The target is a DUF4440 domain-containing protein from Colwelliaceae.

Target sequence: MKIIKSILVMTLLLNISMSFNLHAHKNDKNEAKIETKNPVIETEAGKAITQFHQALKAGDKVTARALLADDVLIFEGGGVEKSADEYAQHHMLSDMKYLAEINTEVLDYQIKVFGDIAYAMSSSKSTGKYRGKDINSEGMETMVLQKIDGKWKIVHIHWSN

Starting minibinder, 70 residues: SKVVKKVKKLLEKLLENGDVLVEGIEIVSKEKDSKIRRELKKLIEKFKKKNPKSINAKFFEILEKVLKSQ

The two are predicted to dock like this:
């Protein structure tokens, strides 16, 4: 079962869902001025992470694959994918199925940028039902990113619990 | 020298476990002493050279890039 993998993706999708809650919060069509201090939203590396999670939640394989470096290393549960294509073949598809049905709440988040390298670390709690089972779990995500040819790409992911 | 010893232990751990990469990035990025930065560069190059086939070998390249971007 790939519940552990979905936990990690769910962390980042909740950051995306914050924009969703903004629309539900509005009293009418009046523009809401959102003042955010979330470093992820205000850095280009953080925007790449947000786009990756949005793509996974939406089932957008092309966008998700494009945000990964070709030789990304993904660690989860003692397993390793050694390329973006390897992740995209099976693991990504399972993550997308899971995320379509599960709600994730970000508990903690930080990102730091060091020139052309960045890292982001977060934890989350996931709840809902998947394949007839109640889900109530916590997970952690570590990402390392590198700016390659002017674009931020994910070069390492560690999903753990 | 204290920093160099700490990074050496981190590099040894990186061969087996990628979890400490972020800690390595932090330590290397904050070091401003030019002598210590040279020692760290030599140390990382040594580990990279000794372990070319480790799946974690790319992490040494990441640390080199952080050190270089100072």
């Amino acid at each position: 079962m790939k519940i552990i993998k979905s936990i990690l993706v769910m962390t980042l999708l909740l950051n995306i869902s914050m924009s969703f809650n903004l629309h539900a919060h509005k009293n009418d069509k009046n523009e809401a001025k959102i003042e955010t201090k979330n470093p992820v939203i205000e850095t280009e590396a953080g925007k790449a992470i947000t786009q990756f999670h949005q793509a996974l939640k939406a089932g957008d394989k092309v966008t998700a694959r494009a945000l990964l470096a070709d030789d990304v290393l993904i660690f989860e549960g003692g397993g390793v994918e050694k390329s973006a294509d390897e992740y995209a073949q099976h693991h990504m598809l399972s993550d997308m199925k899971y995320l379509a049905e599960i709600n994730t709440e970000v508990l903690d988040y930080q990102i730091k940028v060091f020139g052309d390298i960045a890292y982001a670390m977060s934890s989350s709690k996931s709840t809902g039902k998947y394949r007839g089972k109640d889900i109530n779990s916590e997970g952690m995500e570590t990402m390392v990113l590198q700016k390659i040819d002017g674009k931020w790409k994910i070069v390492h992911i560690h999903w753990s619990n | 020298s204290k920093v160099v010893k700490k990074v050496k232990k981190l590099l040894e751990k990186l061969l087996e476990n990628g979890d400490v990469l972020v800690e390595g990035i932090e330590i290397v990025s904050k070091e401003k002493d030019s002598k210590i930065r040279r020692e760290l560069k030599k140390l990382i190059e040594k580990f990279k050279k000794k372990n070319p086939k480790s799946i974690n070998a790319k992490f040494f390249e990441i640390l080199e890039k952080v050190l270089k971007s100072q």

The site lies mostly on the target's β-strands. It offers nonpolar and aromatic side chains (L73, F75, F114, I117, Y119, M121, V144) alongside polar and charged ones (D71, K82, K112, Q146, H156, H158). The binder meets it with helices 2 and 4 and nearby loops. All structures and binding outcomes here come from computation, not experiment. Each round alters the running best, initially the starting design, and every change is to the binder.

Q: In helix 2, V22 rests against the target's Y119 and M121. What does V22F do?

A: It brings a large predicted loss, and the complex can no longer be modelled reliably. The ring is probably too big for the space valine fills.

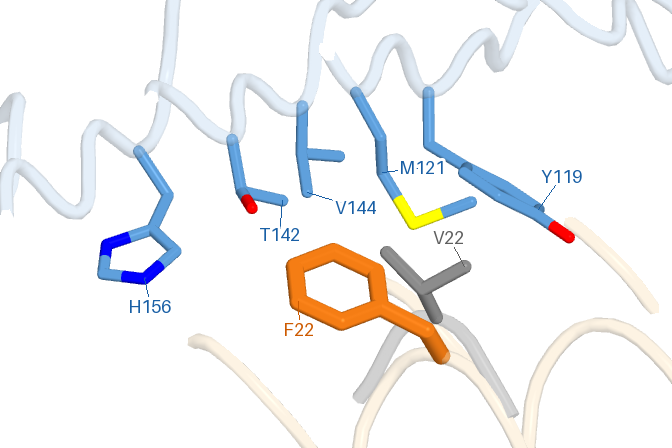
V22F near target Y119, M121 and V144, with the old side chain gray, the new one orange and target residues blue. These views use one predicted model apiece and draw its polar contacts as dashes; the text follows the consensus of the predictions, so the two can differ.

Q: E26, also in helix 2, forms a salt bridge with target K112, and both hydrogen-bonds to and lies against Y119. How does E26F fare?

A: It is predicted to bind worse. Phenylalanine only grazes K112 and Y119, so it seems to give up the polar bonds without supplying useful packing.

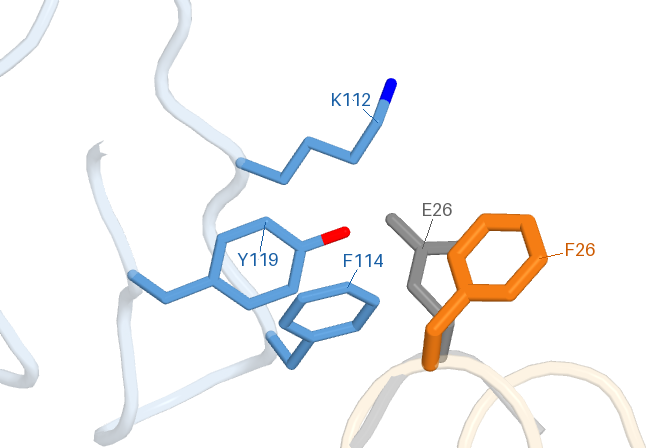
E26F beside target K112, F114 and Y119.

Q: L21 in helix 2 touches target V144. K58 in helix 4 lies against target L73 and holds D71 by a salt bridge and a backbone hydrogen bond. What about L21H with K58R?

A: The pair gives a predicted loss, with no dependable placement of the binder. A polar histidine may suit V144 poorly, or arginine may fit badly at D71, but this round cannot separate the two.

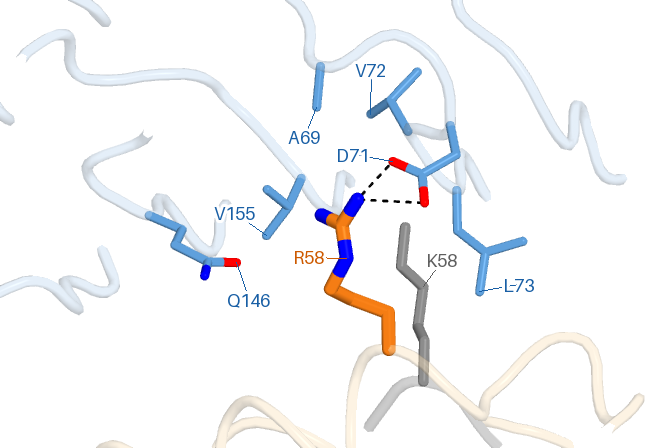
K58R with target D71, L73 and V155.

Q: Loop residue D19 hydrogen-bonds to target H158, and I25 in helix 2 sits against target F114 and Y119. What follows from D19E plus I25L?

A: A large predicted loss follows, and the binding mode becomes uncertain. Both changes preserve chemical character, which suggests that length or shape matters at one or both positions.

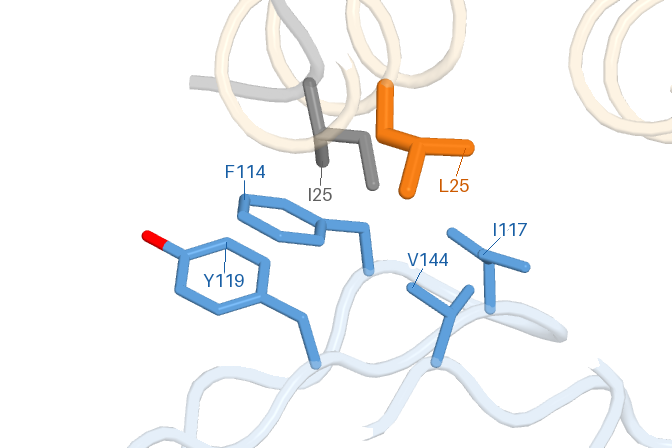
I25L among target F114, I117, Y119 and V144.

Q: What if E26L replaces the glutamate that pairs with target K112 and Y119?

A: Predicted binding is about the same, and the change is not kept. Leucine loses the salt bridge and hydrogen bond but still leans on Y119. Since phenylalanine scarcely does, that packing may be the more important contact.

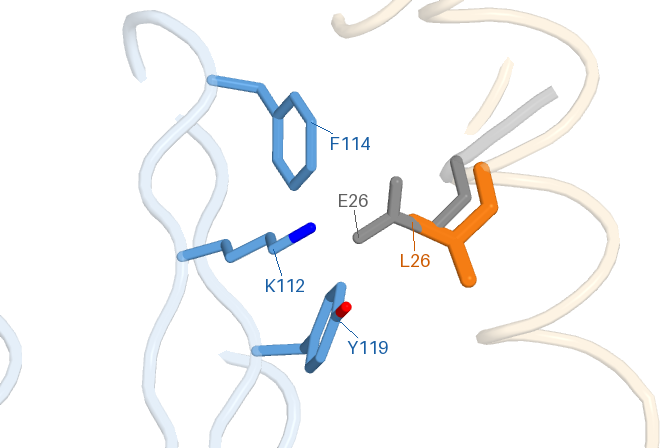
E26L beside target K112, F114 and Y119.

Q: How does I25L do alone, at the contact with target F114 and Y119?

A: The design is predicted to bind worse. Leucine keeps F114 but trades Y119 for I117, so isoleucine's branching probably fits the two rings better. The loss is smaller than when D19E accompanies it.

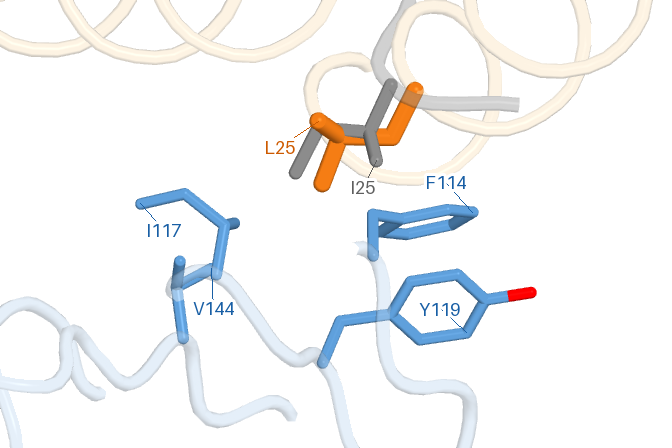
I25L facing target F114, I117 and Y119.

Q: D19 bonds to target H158, and loop residue I55 rests on target K82. What happens with D19E and I55Q together?

A: The prediction hardly moves, and neither is carried forward. E19 only brushes H158, while Q55 skims target L73, V80 and K82. Neither original contact appears essential when the rest of the interface is intact.

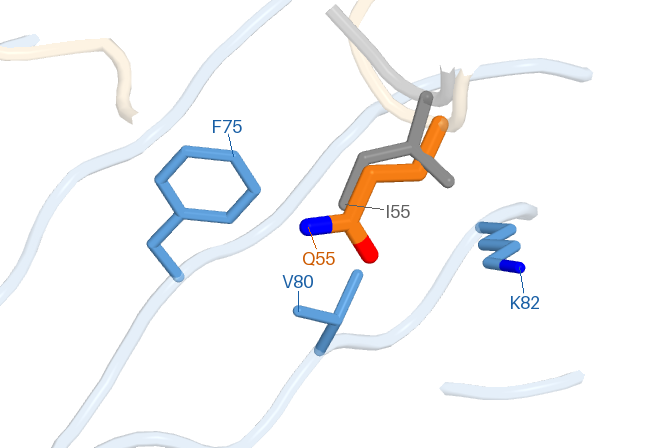
I55Q near target F75, V80 and K82.

Q: F59 in helix 4 nestles among target L73, F75 and H156. What is the effect of F59I?

A: The predicted loss is large, and no trustworthy complex emerges. Isoleucine is still hydrophobic, but it probably cannot span these residues as a broad, flat ring does.

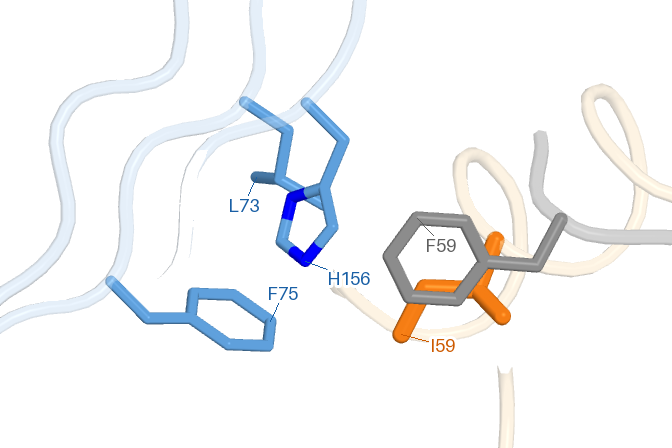
F59I with target L73, F75 and H156.

Q: K58 bonds to target D71 and touches L73. How does K58F turn out?

A: It gives a predicted loss. The ring contacts target L73 and V155, but both bonds to D71 disappear. The added nonpolar contact apparently does not repay the loss of a charge partner for that aspartate.

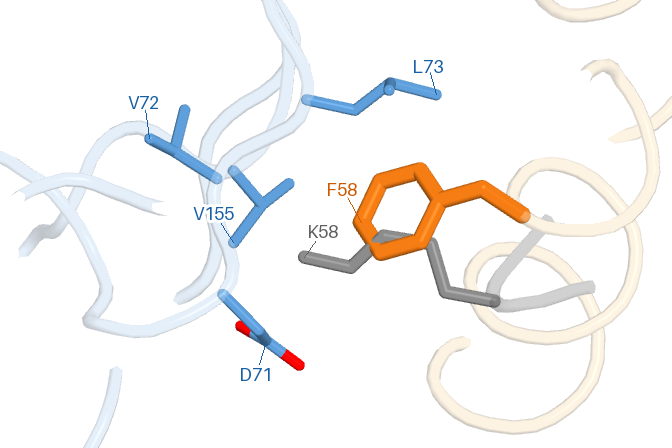
K58F near target D71, L73 and V155.

Q: S29 in helix 2 touches target F114, and I62 in helix 4 covers target I117 and V144. What do S29F and I62V do together?

A: This variant is predicted to bind worse, and the binder shifts on the target. F29 still meets F114, while the shorter V62 keeps I117 but loses V144. Either the extra bulk or the lost reach could be responsible.

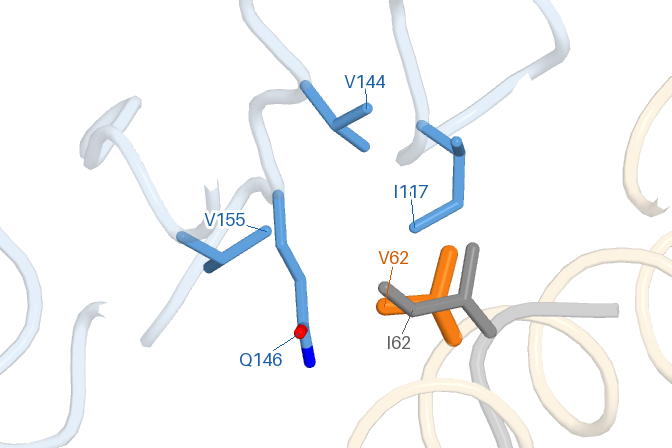
I62V with target I117, V144 and Q146.

Q: What comes of S29H, at that same contact with target F114?

A: A predicted gain results, making this the running best. H29 lies against F114, and binder K58 picks up a contact with target V155. Histidine may offer F114 more surface than serine does while remaining polar.

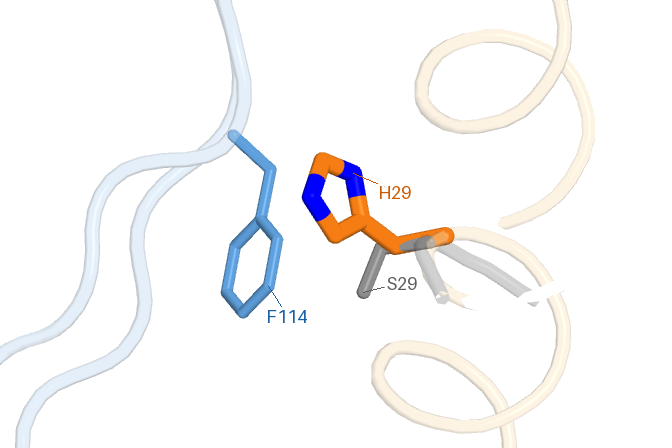
S29H beside target F114.

Q: In the design carrying H29, S69 in helix 4 hydrogen-bonds to the backbone of target F114. What does S69Q do?

A: Predicted binding stays level, so serine remains. Glutamine bonds to the backbones of target F114 and D116 and touches G115 and D116, but binder I25 loses its contact with Y119. These effects may cancel.

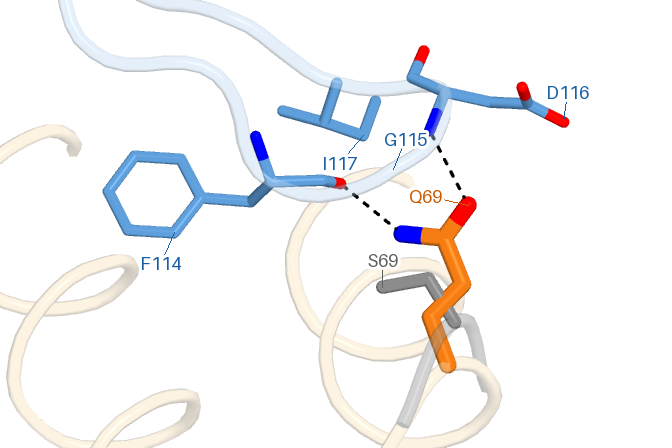
S69Q along target F114, G115 and D116.

Q: And I55V, where isoleucine leans on target K82?

A: It makes little difference to the prediction and is not adopted. Valine also reaches K82, so the extra carbon seems dispensable.

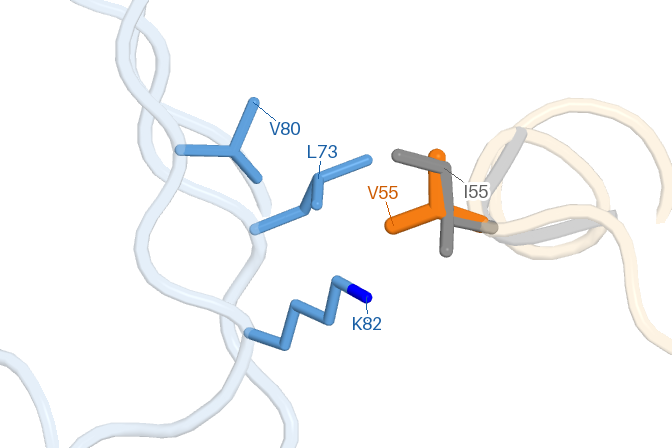
I55V near target L73, V80 and K82.

Q: Loop residue G18 makes only glancing contact with target F75, and H29 rests on target F114. How do G18I and H29L fare?

A: Together they are predicted to bind far worse, leaving the binder's position unresolved. Isoleucine might crowd the interface or strain a loop that needs glycine's flexibility, though removing H29 could also contribute.

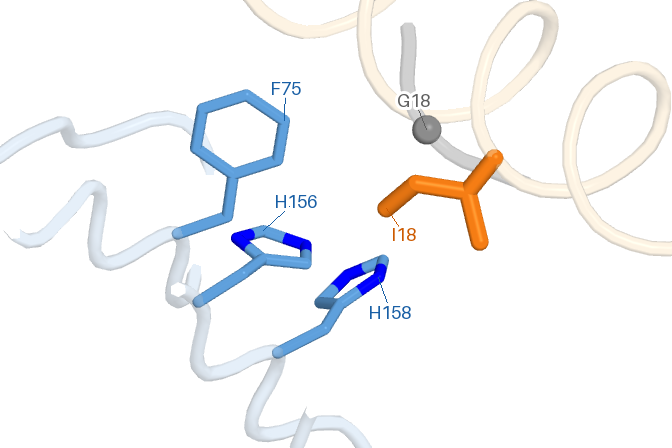
G18I, overlaid on the earlier design's pose, with target F75, H156 and H158.

Q: E26D shortens the side chain that engages target K112 and Y119. What is the result?

A: There is no clear predicted gain or loss, and E26 stays. Aspartate drops the salt bridge but keeps the hydrogen bond and packing with Y119. As with leucine, holding on to Y119 appears to be enough.

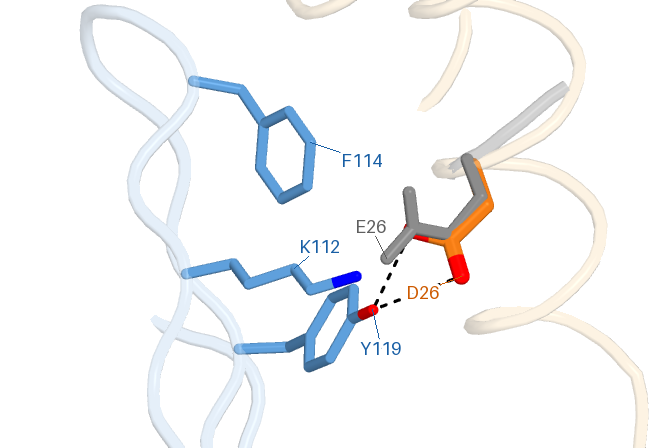
E26D beside target K112, F114 and Y119.

Q: F59 contacts target L73, F75 and H156, while S69 bonds to the backbone of target F114. What about F59Y with S69Y?

A: The predicted gain is large, and both join H29 in the running best. Y59 keeps L73 and H156, loses F75 and adds a hydrogen bond to H156. Y69 exchanges the backbone bond for packing against F114 and G115. Elsewhere, binder N17 now meets F75, and the contacts of binder D19 with H158 and L21 with V144, present at the start, return. The new hydrogen bond and the wider coverage plausibly both help, but neither change is tested alone.

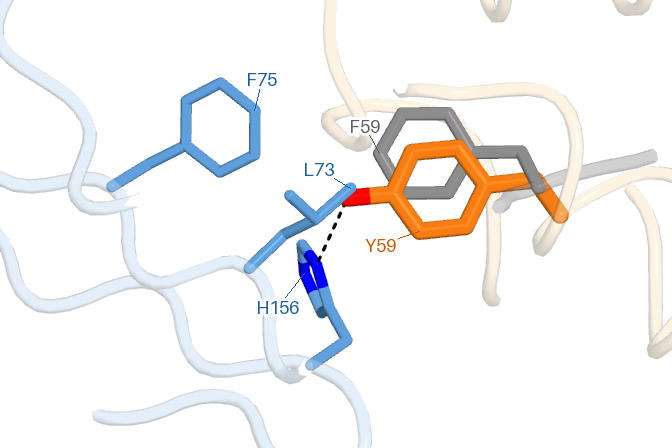
F59Y with target L73, F75 and H156.

Q: I25 still sits against target F114 and Y119. What does I25R do?

A: It causes a large predicted loss and is discarded, with no reliable bound arrangement to inspect. A long, charged side chain probably suits this snug nonpolar contact poorly, given that even leucine falls short.

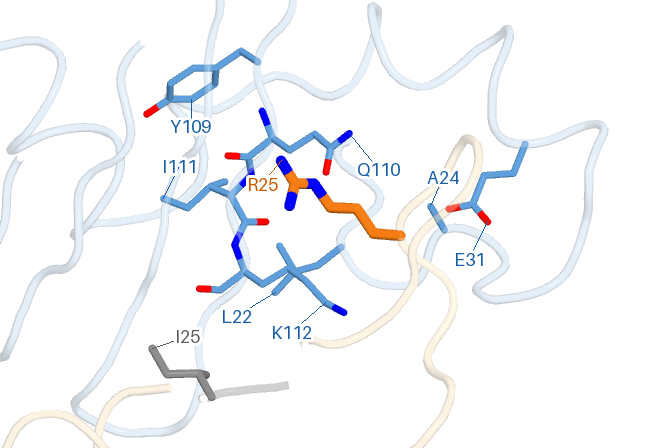
I25R, overlaid on the earlier design's pose, with target residues including E31, Y109, I111 and K112.

The best design overall carries S29H, F59Y and S69Y. It is predicted to bind far better than the start, and its interface is modelled with confidence.

Final sequence: SKVVKKVKKLLEKLLENGDVLVEGIEIVHKEKDSKIRRELKKLIEKFKKKNPKSINAKYFEILEKVLKYQ

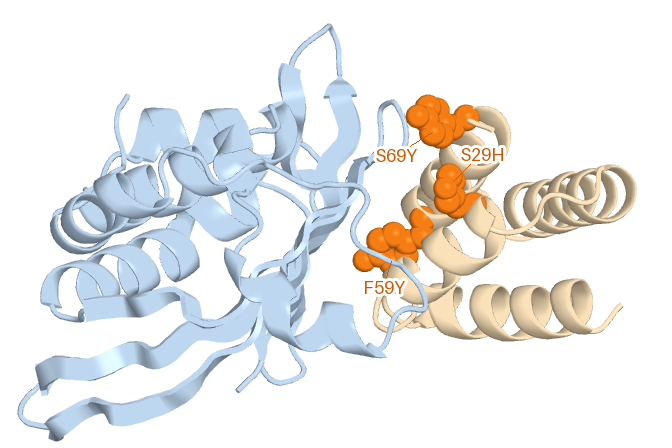
The final complex, with the target pale blue, the binder pale orange and side chains that differ from the start as orange spheres.

Against this target, the predictions favor a closely fitted nonpolar core: binder L21, V22, I25, I62 and V66 over target F114, I117, Y119 and V144, with compact valine at 22 and isoleucine at 25. They favor an aromatic ring at 59 against L73 and H156, and histidine at 29 against F114. Tyrosines at 59 and 69 do best, though the evidence covers them only as a pair.

Around that core, the predictions prefer lysine at 58, paired with target D71. Position 26 accepts acidic or aliphatic side chains that stay against Y119, and position 55 is tolerant. The changes to avoid are phenylalanine at 22, 26 or 58, leucine or arginine at 25, and isoleucine at 59. L21H, K58R, S29F, I62V, G18I and H29L each appear only within a pair that gives a predicted loss, so their individual effects remain unknown.